# Designing a nanobody against a DUF3168 protein

The target is a DUF3168 domain-containing protein from Bacillales.

Target sequence: MSKVKAYMQKQIEEMRAALNTFDIPLFEDEIAEDEEERLFNDYHCFVYEMLDIRNSNDMKSVTQTVAIYYYSENRDDLDERVIDIIISIKGVTGFTLAKTTKQRLQKKDTDQFVDRVIFEYNRKIVVGGNV

Starting nanobody, numbered sequentially rather than by an antibody scheme: EVQLQASGGGLVQAGGSLRLSCAASRSIFDVISTGWYRQAPGKQRELVASINDDGGAVYPDSVKGRFAISRDNAENTVYLQMNSLKPEDTAVYYCNTFGEDLDPFWGQGTQVTVSS

Predicted starting complex, target first:
């Protein structure tokens, strides 16, 4: 396994471990099809996406955008929850918070709503400087 | 080159505690991340705790609240305090660190055995 691949895997292990401390489902890219029915009645989960990779300002790394989506319903404490999630991810190697975005989304064919918070992270991936 | 030495394992009764040490042969100020891993027979190696250069720590659910990772820069040592140990924690424990050039340093493992 290459050194860069091992480093990248460690970052993902750390991110997943941090998110899993909240004891809710965690999906990559999209909610699993076999979980959608269960979640419809209590929409509470994480989804994450590994997005664009771009050059960093240094010669030794690249930066990847990571979006983490948190879905919840009817929380009185959403701002506190957002802070808890930020604190949990603070330990993940190379992740720096860029911004959060709050949205209120309507469930399809209903008058019910889900809160979505998007956590955008810059993920620094060290690739070495000698090439 | 940095050399890592993991130590502090042993036999302990369930509910007991152990403190593991990962000593570096020189300063770890230029490391990006240090982690503890464990491997039980027939299982894959798994992350147990990680600490980054800012002192942030990450734990999987299986050990959160029971294990604590810490770093002592004056001693060039990273510790893993393991409390409320369970038979399921029995494994060989390894430390690993990544430096700026992504040259991972692995220590030799230390055996932890938790009897019921």
């Amino acid at each position: 396994m290459s050194k860069v691949k091992a480093y990248m895997q460690k970052q993902i292990e750390e991110m997943r471990a941090a998110l899993n401390t909240f004891d809710i489902p965690l999906f990559e890219d999209e909610i699993a099809e076999d979980e959608e029915e269960r979640l419809f009645n209590d929409y509470h989960c994480f989804v994450y996406e590994m997005l664009d990779i771009r050059n960093s300002n240094d010669m030794k790394s690249v930066t990847q955008t990571v979006a983490i989506y948190y879905y919840s319903e009817n929380r009185d404490d959403l701002d506190e929850r957002v802070i808890d999630i930020i604190i949990s991810i603070k330990g993940v190697t190379g992740f720096t918070l860029a911004k959060t975005t709050k949205q209120r989304l309507q469930k399809k064919d209903t008058d019910q709503f889900v809160d979505r918070v998007i956590f955008e992270y810059n993920r620094k991936i060290v690739v070495g400087g000698n090439v | 080159e940095v050399q890592l030495q993991a130590s502090g394992g042993g036999l302990v009764q369930a509910g007991g505690s152990l403190r593991l040490s990962c000593a570096a042969s020189r300063s770890i100020f230029d490391v990006i991340s240090t982690g503890w891993y464990r491997q039980a027979p027939g299982k894959q190696r798994e992350l147990v705790a990680s600490i980054n250069d800012d002192g942030g720590a990450v734990y999987p659910d299986s050990v959160k609240g029971r294990f604590a990772i810490s770093r002592d820069n004056a001693e060039n040592t990273v510790y893993l305090q393991m409390n409320s140990l369970k038979p399921e924690d029995t494994a060989v424990y390894y430390c690993n660190t990544f430096g700026e050039d992504l040259d991972p340093f692995w220590g030799q493992g230390t055996q932890v055995t938790v009897s019921s």

Every structure and binding effect described here is inferred by computation, not measured.

## CDR1, CDR2 and CDR3

What happens when the binder's small CDR1 serine becomes a large aromatic residue, S33→Y? The template, meaning the best design so far, is at this point the starting nanobody, which has no reliable placement on the target, so S33 has no assignable partners. The change is predicted to be harmful and is not kept. The mutant cannot be placed with confidence either, leaving no contacts to explain the result.

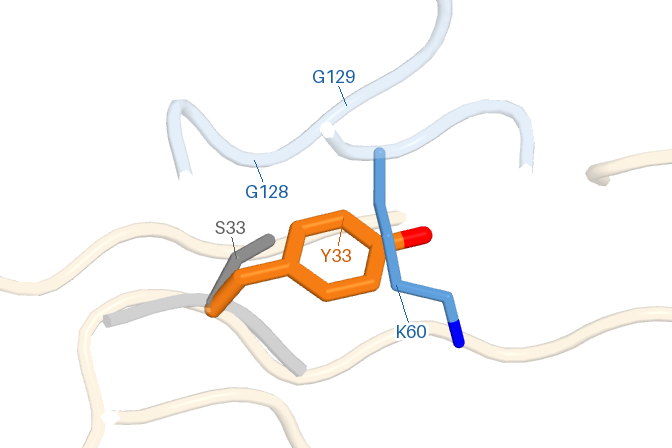
S33→Y near target K60, G128 and G129, with the old binder laid onto the new pose, the old side chain in gray, the new one in orange and target residues in blue. Throughout, dashed lines are the polar contacts of just the one model drawn; the text counts only contacts that most of the models share.

What does a negative charge do at the same position, S33→E? The partners of the serine are still unknown. This mutant is predicted to bind more weakly than the template. Its position is also uncertain, so nothing shows what the carboxylate would face.

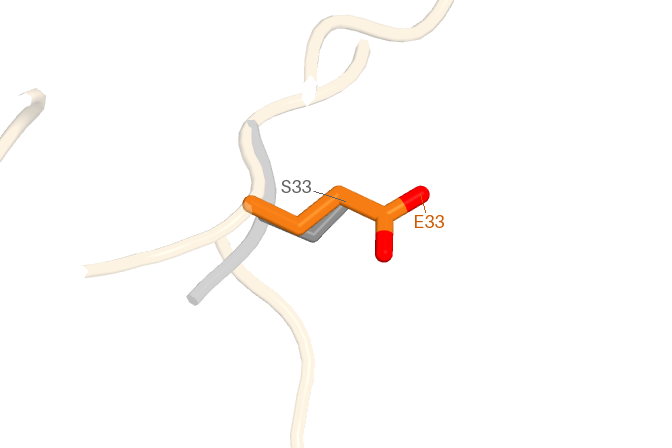
S33→E, with the old binder laid onto the new pose and no target residue near enough to draw.

How does CDR2 respond to N52→H, which exchanges an amide for an imidazole ring? Binder N52 has no defined contacts in the template. The change is predicted to be deleterious, and asparagine stays. Both side chains can form hydrogen bonds, but without a dependable model of the complex the difference is unexplained.

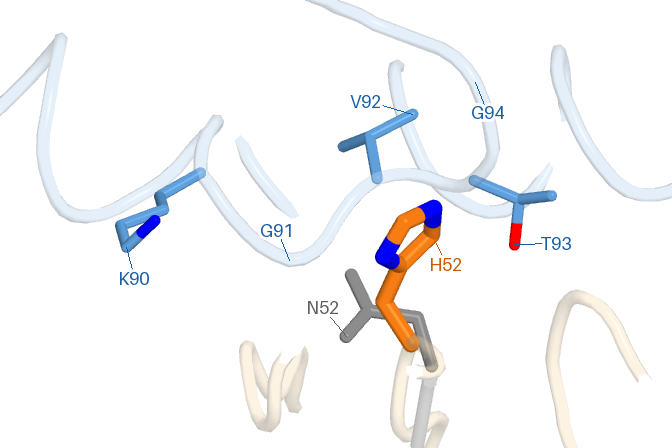
N52→H beside target K90, G91, V92, T93 and G94.

What comes of combining I32→V and G35→S in CDR1 with S50→D and Y59→R in CDR2? None of the old residues has an established partner. Together the changes are predicted to be harmful, and the template stands. The mutant finds no settled position, and the effect of the new charges cannot be separated from that of the size changes in CDR1.

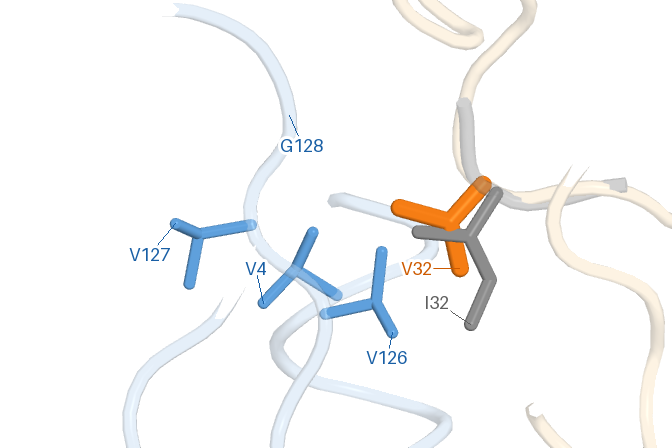
I32→V near target V4, V126, V127 and G128, with the old binder laid onto the new pose.

What if all three loops gain hydrophobic bulk, through I32→W, S33→W, N52→L and L102→W? Here too, the contacts of the old residues are undefined. The mutant is predicted to bind more weakly and is set aside. Its placement remains unresolved; large nonpolar groups generally pay off only where they meet a matching surface.

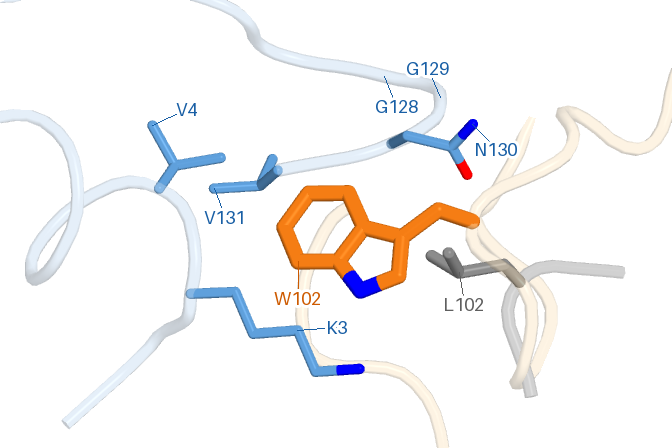
L102→W near target K3, V4 and G128 to V131, with the old binder laid onto the new pose.

## Around target A6, K10 and E14

What is the effect of P104→E in CDR3? The binder's proline, a rigid and uncharged residue, has no known partner. The change is predicted to be beneficial, and this mutant becomes the template. The nanobody can now be placed, with its E104 just brushing A6 on a target helix. So light a contact hardly explains the gain. Removing proline may let the loop adjust, and the negative charge may suit the lysines on that helix.

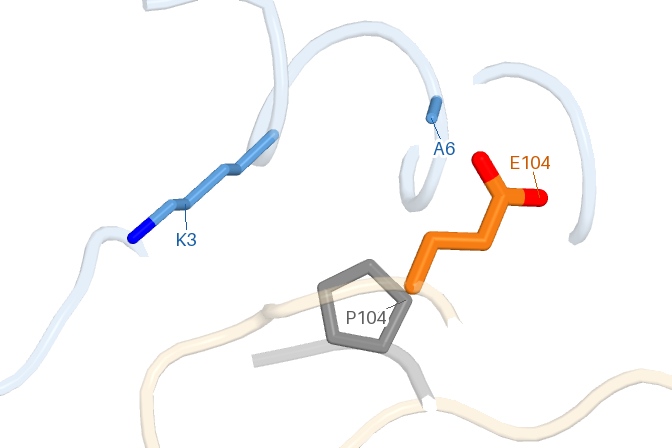
P104→E with target K3 and A6.

How does S33→Y fare with E104 in place? In this template, binder S33 lies against target K10 and T93 and forms a hydrogen bond to target E14. The mutant is predicted to bind much more tightly and takes over as the template.

Y33 gives up the hydrogen bond and the T93 contact, resting instead against target K10 and E14. Elsewhere, binder Y37 gains packing against target K10 and E13, and binder L102 reaches target V127. The new ring probably covers the nonpolar stems of the lysine and glutamate, which lie about one helical turn apart. The same change is predicted to be harmful in the starting nanobody, so its value depends on the surrounding sequence.

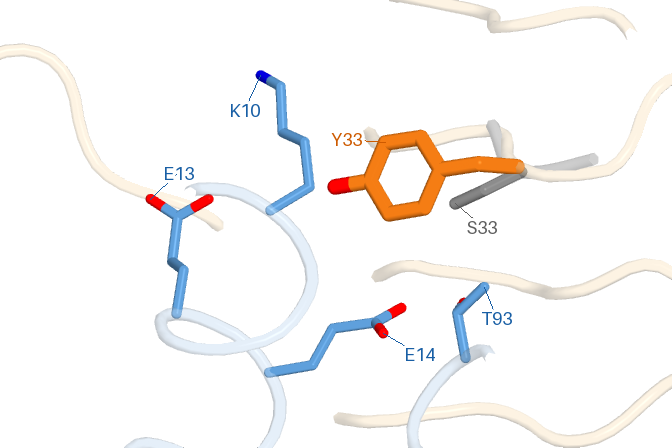
S33→Y among target K10, E13, E14 and T93.

What follows from E104→Q, which keeps the side chain's size but removes its charge? Binder E104 only grazes target A6 and K10. The change is predicted to be strongly deleterious, so the template keeps its glutamate. Q104 grazes the same residues, while binder L102 loses its contact with target V127. Attraction between the glutamate and target K10 may help position CDR3 in this template, since charges can interact without close packing.

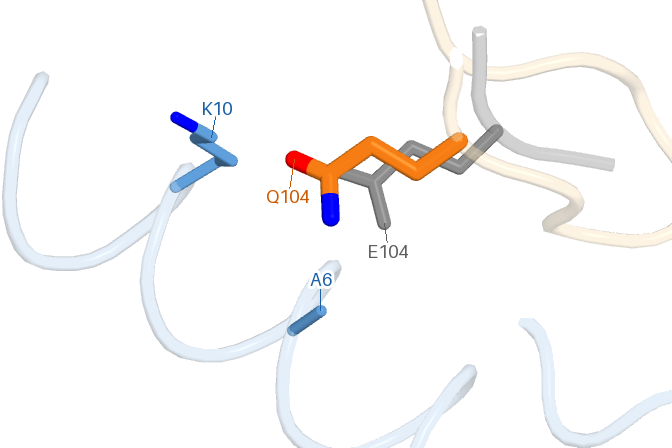
E104→Q next to target A6 and K10.

And if E104→Q comes together with F98→I, also in CDR3? Binder F98 sits against target A6, Y7 and K10, while E104 skims A6 and K10. The pair is predicted to be helpful, and both changes enter the template.

I98 keeps target Y7 and K10 but loses A6, and Q104 makes the same faint contacts as the glutamate. Because E104→Q alone is predicted to be very harmful, the rescue can be traced to F98→I, at least alongside glutamine. A smaller, branched side chain may let the loop sit more comfortably on the helix, although the contacts do not establish this.

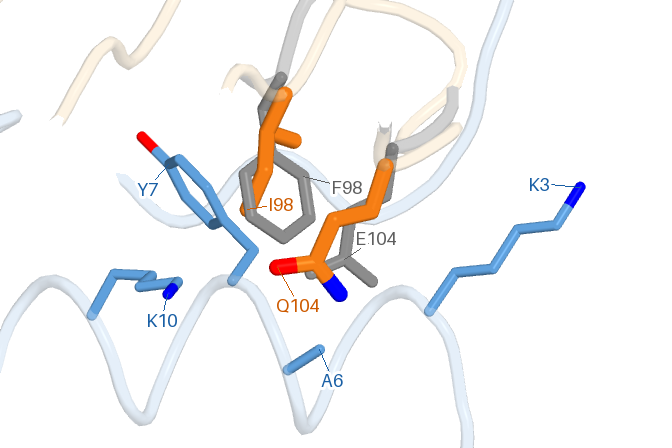
F98→I and E104→Q with target K3, A6, Y7 and K10.

## The target helix and its neighboring loops

What do V31→A and I32→L in CDR1 do together with D54→E and A57→L in CDR2? Binder I32 nestles against target Y7 and V126, and binder A57 lightly meets target G91, while V31 and D54 have no lasting contact with the target. The combination is predicted to be beneficial, and all four changes are carried forward.

Each new residue has the same partners, or lack of them, as the old one. The differences lie elsewhere: binder N52 gains a hydrogen bond to target T93, binder I98 now meets target A6, and binder S50 stops packing against target E14. This suggests a small resettling of the interface, for which no single change can take the credit.

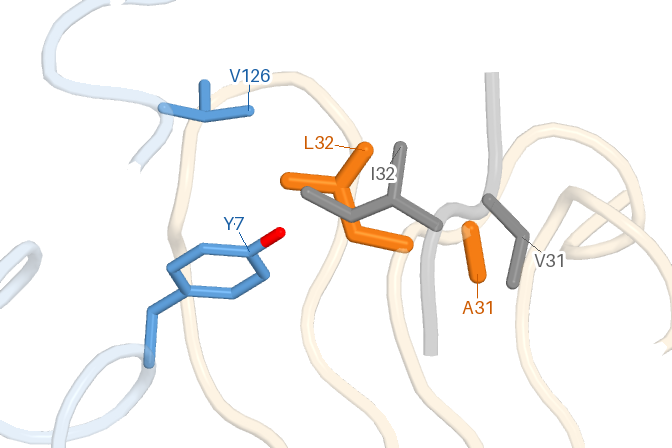
I32→L and V31→A with target Y7 and V126.

How does an aromatic ring compare with an amide in Q104→F? In the current template, binder Q104 forms a hydrogen bond to target K10. The mutant is predicted to bind far more weakly and is dropped. It no longer has a trustworthy position on the target. Phenylalanine cannot accept the hydrogen bond as glutamine does, and a polar partner probably suits the lysine's charged tip better.

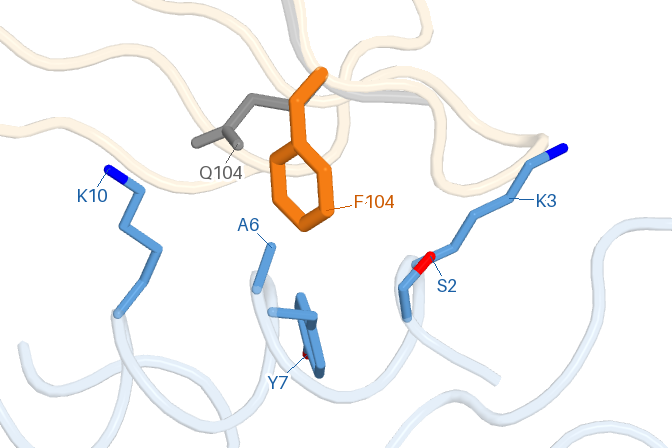
Q104→F near target K3, A6, Y7 and K10, with the mutant laid onto the template's pose.

What happens when the CDR1 neighbors change together, as L32→P and Y33→L? Binder L32 leans on target Y7 and V126, and binder Y33 on target K10 and E14. This pair is predicted to be very harmful, and neither change is kept.

P32 makes only glancing contact with target Y7 and T93 and loses V126. L33 meets target K10 and T93 but not E14. In the binder's framework, L47 shifts from target E13 to E14, and Y37 loses its packing against target K10. Proline may distort the loop, and leucine may lack the reach of the tyrosine ring, but their shares of the loss cannot be separated.

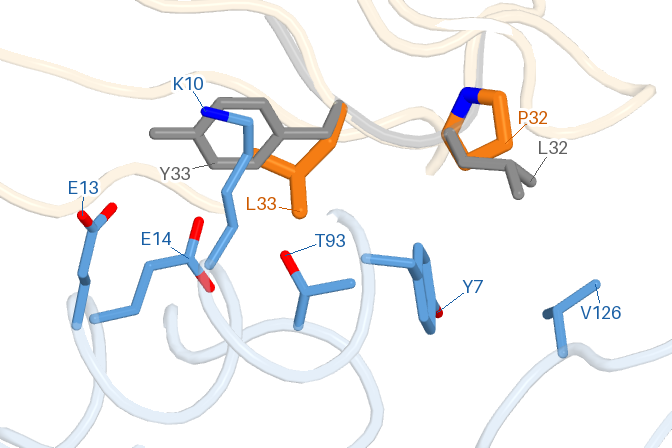
L32→P and Y33→L among target Y7, K10, E13, E14, T93 and V126.

## CDR3 at target V4, Y7 and V126

What does a positive charge do in L102→K? Binder L102 is tucked against target K3, V4, Y7, V126 and V127, a largely nonpolar patch where the helix meets residues near the chain's end. The change is predicted to be highly deleterious, so leucine stays. K102 keeps these partners except Y7, and binder D103 gains packing against target K3. The likely cost is placing a charge among valines and near the like charge of target K3, along with the lost aromatic contact.

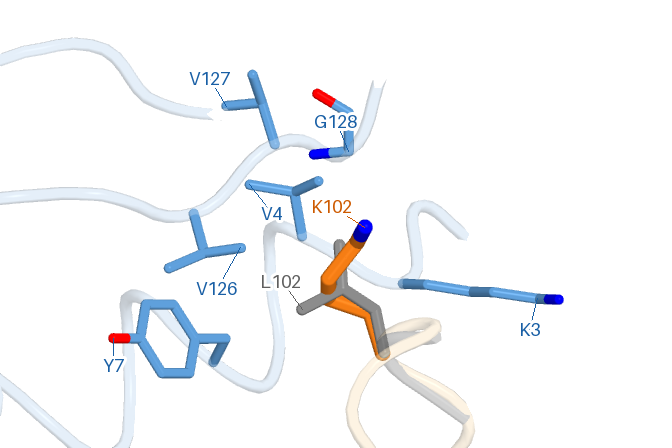
L102→K with target K3, V4, Y7, V126, V127 and G128.

How does the binder respond to Y33→T, L57→I, L102→G and D103→P at once? Its Y33 covers target K10 and E14, L57 brushes target G91, L102 fills the nonpolar patch, and D103 forms a salt bridge with target K3. The mutant is predicted to bind much more weakly, leaving the template unchanged. No reliable arrangement of the complex emerges. Losing a ring, a hydrophobic anchor and a charge pair together is a plausible cause, as is the effect of glycine and proline on the CDR3 backbone.

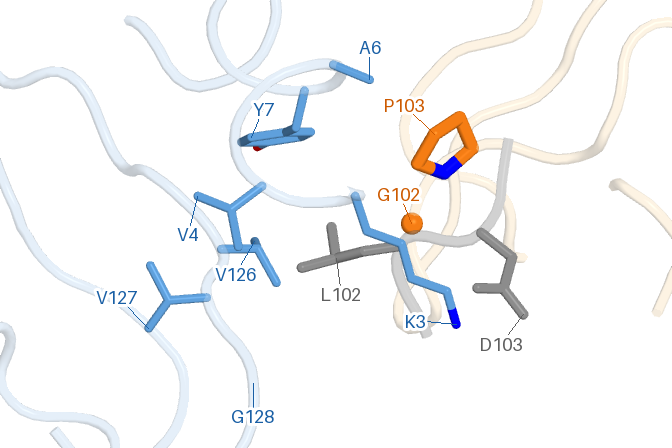
L102→G and D103→P with target K3, V4, A6, Y7, V126 and V127.

What about a larger hydrophobic side chain, L102→W, on its own? The binder's leucine again starts against target K3, V4, Y7, V126 and V127. The change is predicted to be strongly harmful and is not adopted. W102 retains all those partners, adds target G128 and forms a hydrogen bond to the backbone of target V126, so the contacts do not explain the loss. The bulky indole may crowd a site that leucine fits without strain.

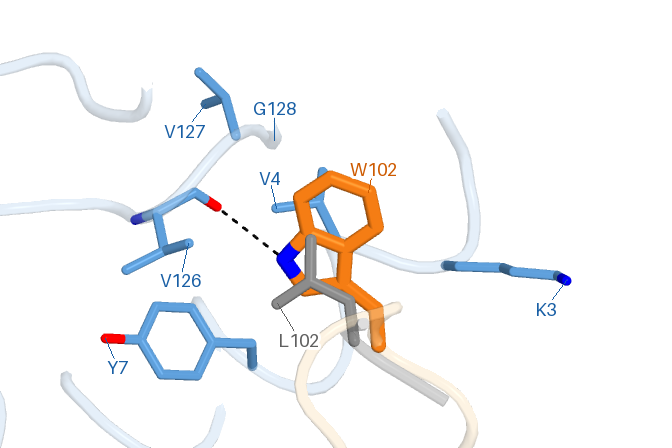
L102→W with target K3, V4, Y7, V126, V127 and G128.

## The whole interface

The best design is the template carrying V31→A, I32→L, S33→Y, D54→E, A57→L, F98→I and P104→Q. It has a confidently modelled interface and is predicted to bind far more tightly than the starting nanobody.

Final sequence: EVQLQASGGGLVQAGGSLRLSCAASRSIFDALYTGWYRQAPGKQRELVASINDEGGLVYPDSVKGRFAISRDNAENTVYLQMNSLKPEDTAVYYCNTIGEDLDQFWGQGTQVTVSS

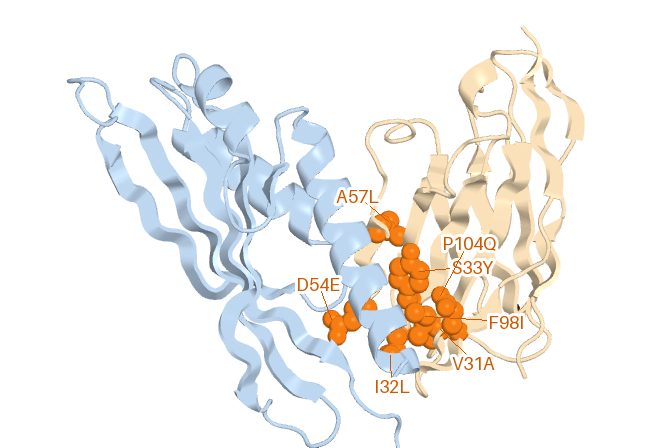
The final complex, with the target in pale blue, the binder in pale orange and the side chains that differ from the start as orange spheres.

The predictions favor medium-sized aliphatic side chains around target Y7. Binder L102 fills the patch that includes target V4, V126 and V127, binder L32 spans target Y7 and V126, and binder I98 lies along target A6, Y7 and K10. Farther along the helix, they favor tyrosine at binder position 33, across target K10 and E14, though only once proline 104 has been replaced.

Polar partners surround this core in the model. Target K10 forms hydrogen bonds with binder Y37, N96 and Q104; position 104 favors glutamate or, alongside I98, glutamine. Binder D103 pairs with target K3, Y37 also bonds to target E13, S50 to target E14, and N52 to target T93 and the backbone of G91. Binder L47, V58 and D61 add packing against the target. Most of these supporting contacts are not tested individually.

The predictions argue against lysine or tryptophan at binder position 102, proline or phenylalanine at 104, and combinations that remove Y33 while putting proline or glycine into the contacting loops. They favor side chains that match the size and polarity of their site, judged together with their neighbors, over those that simply touch more of the target.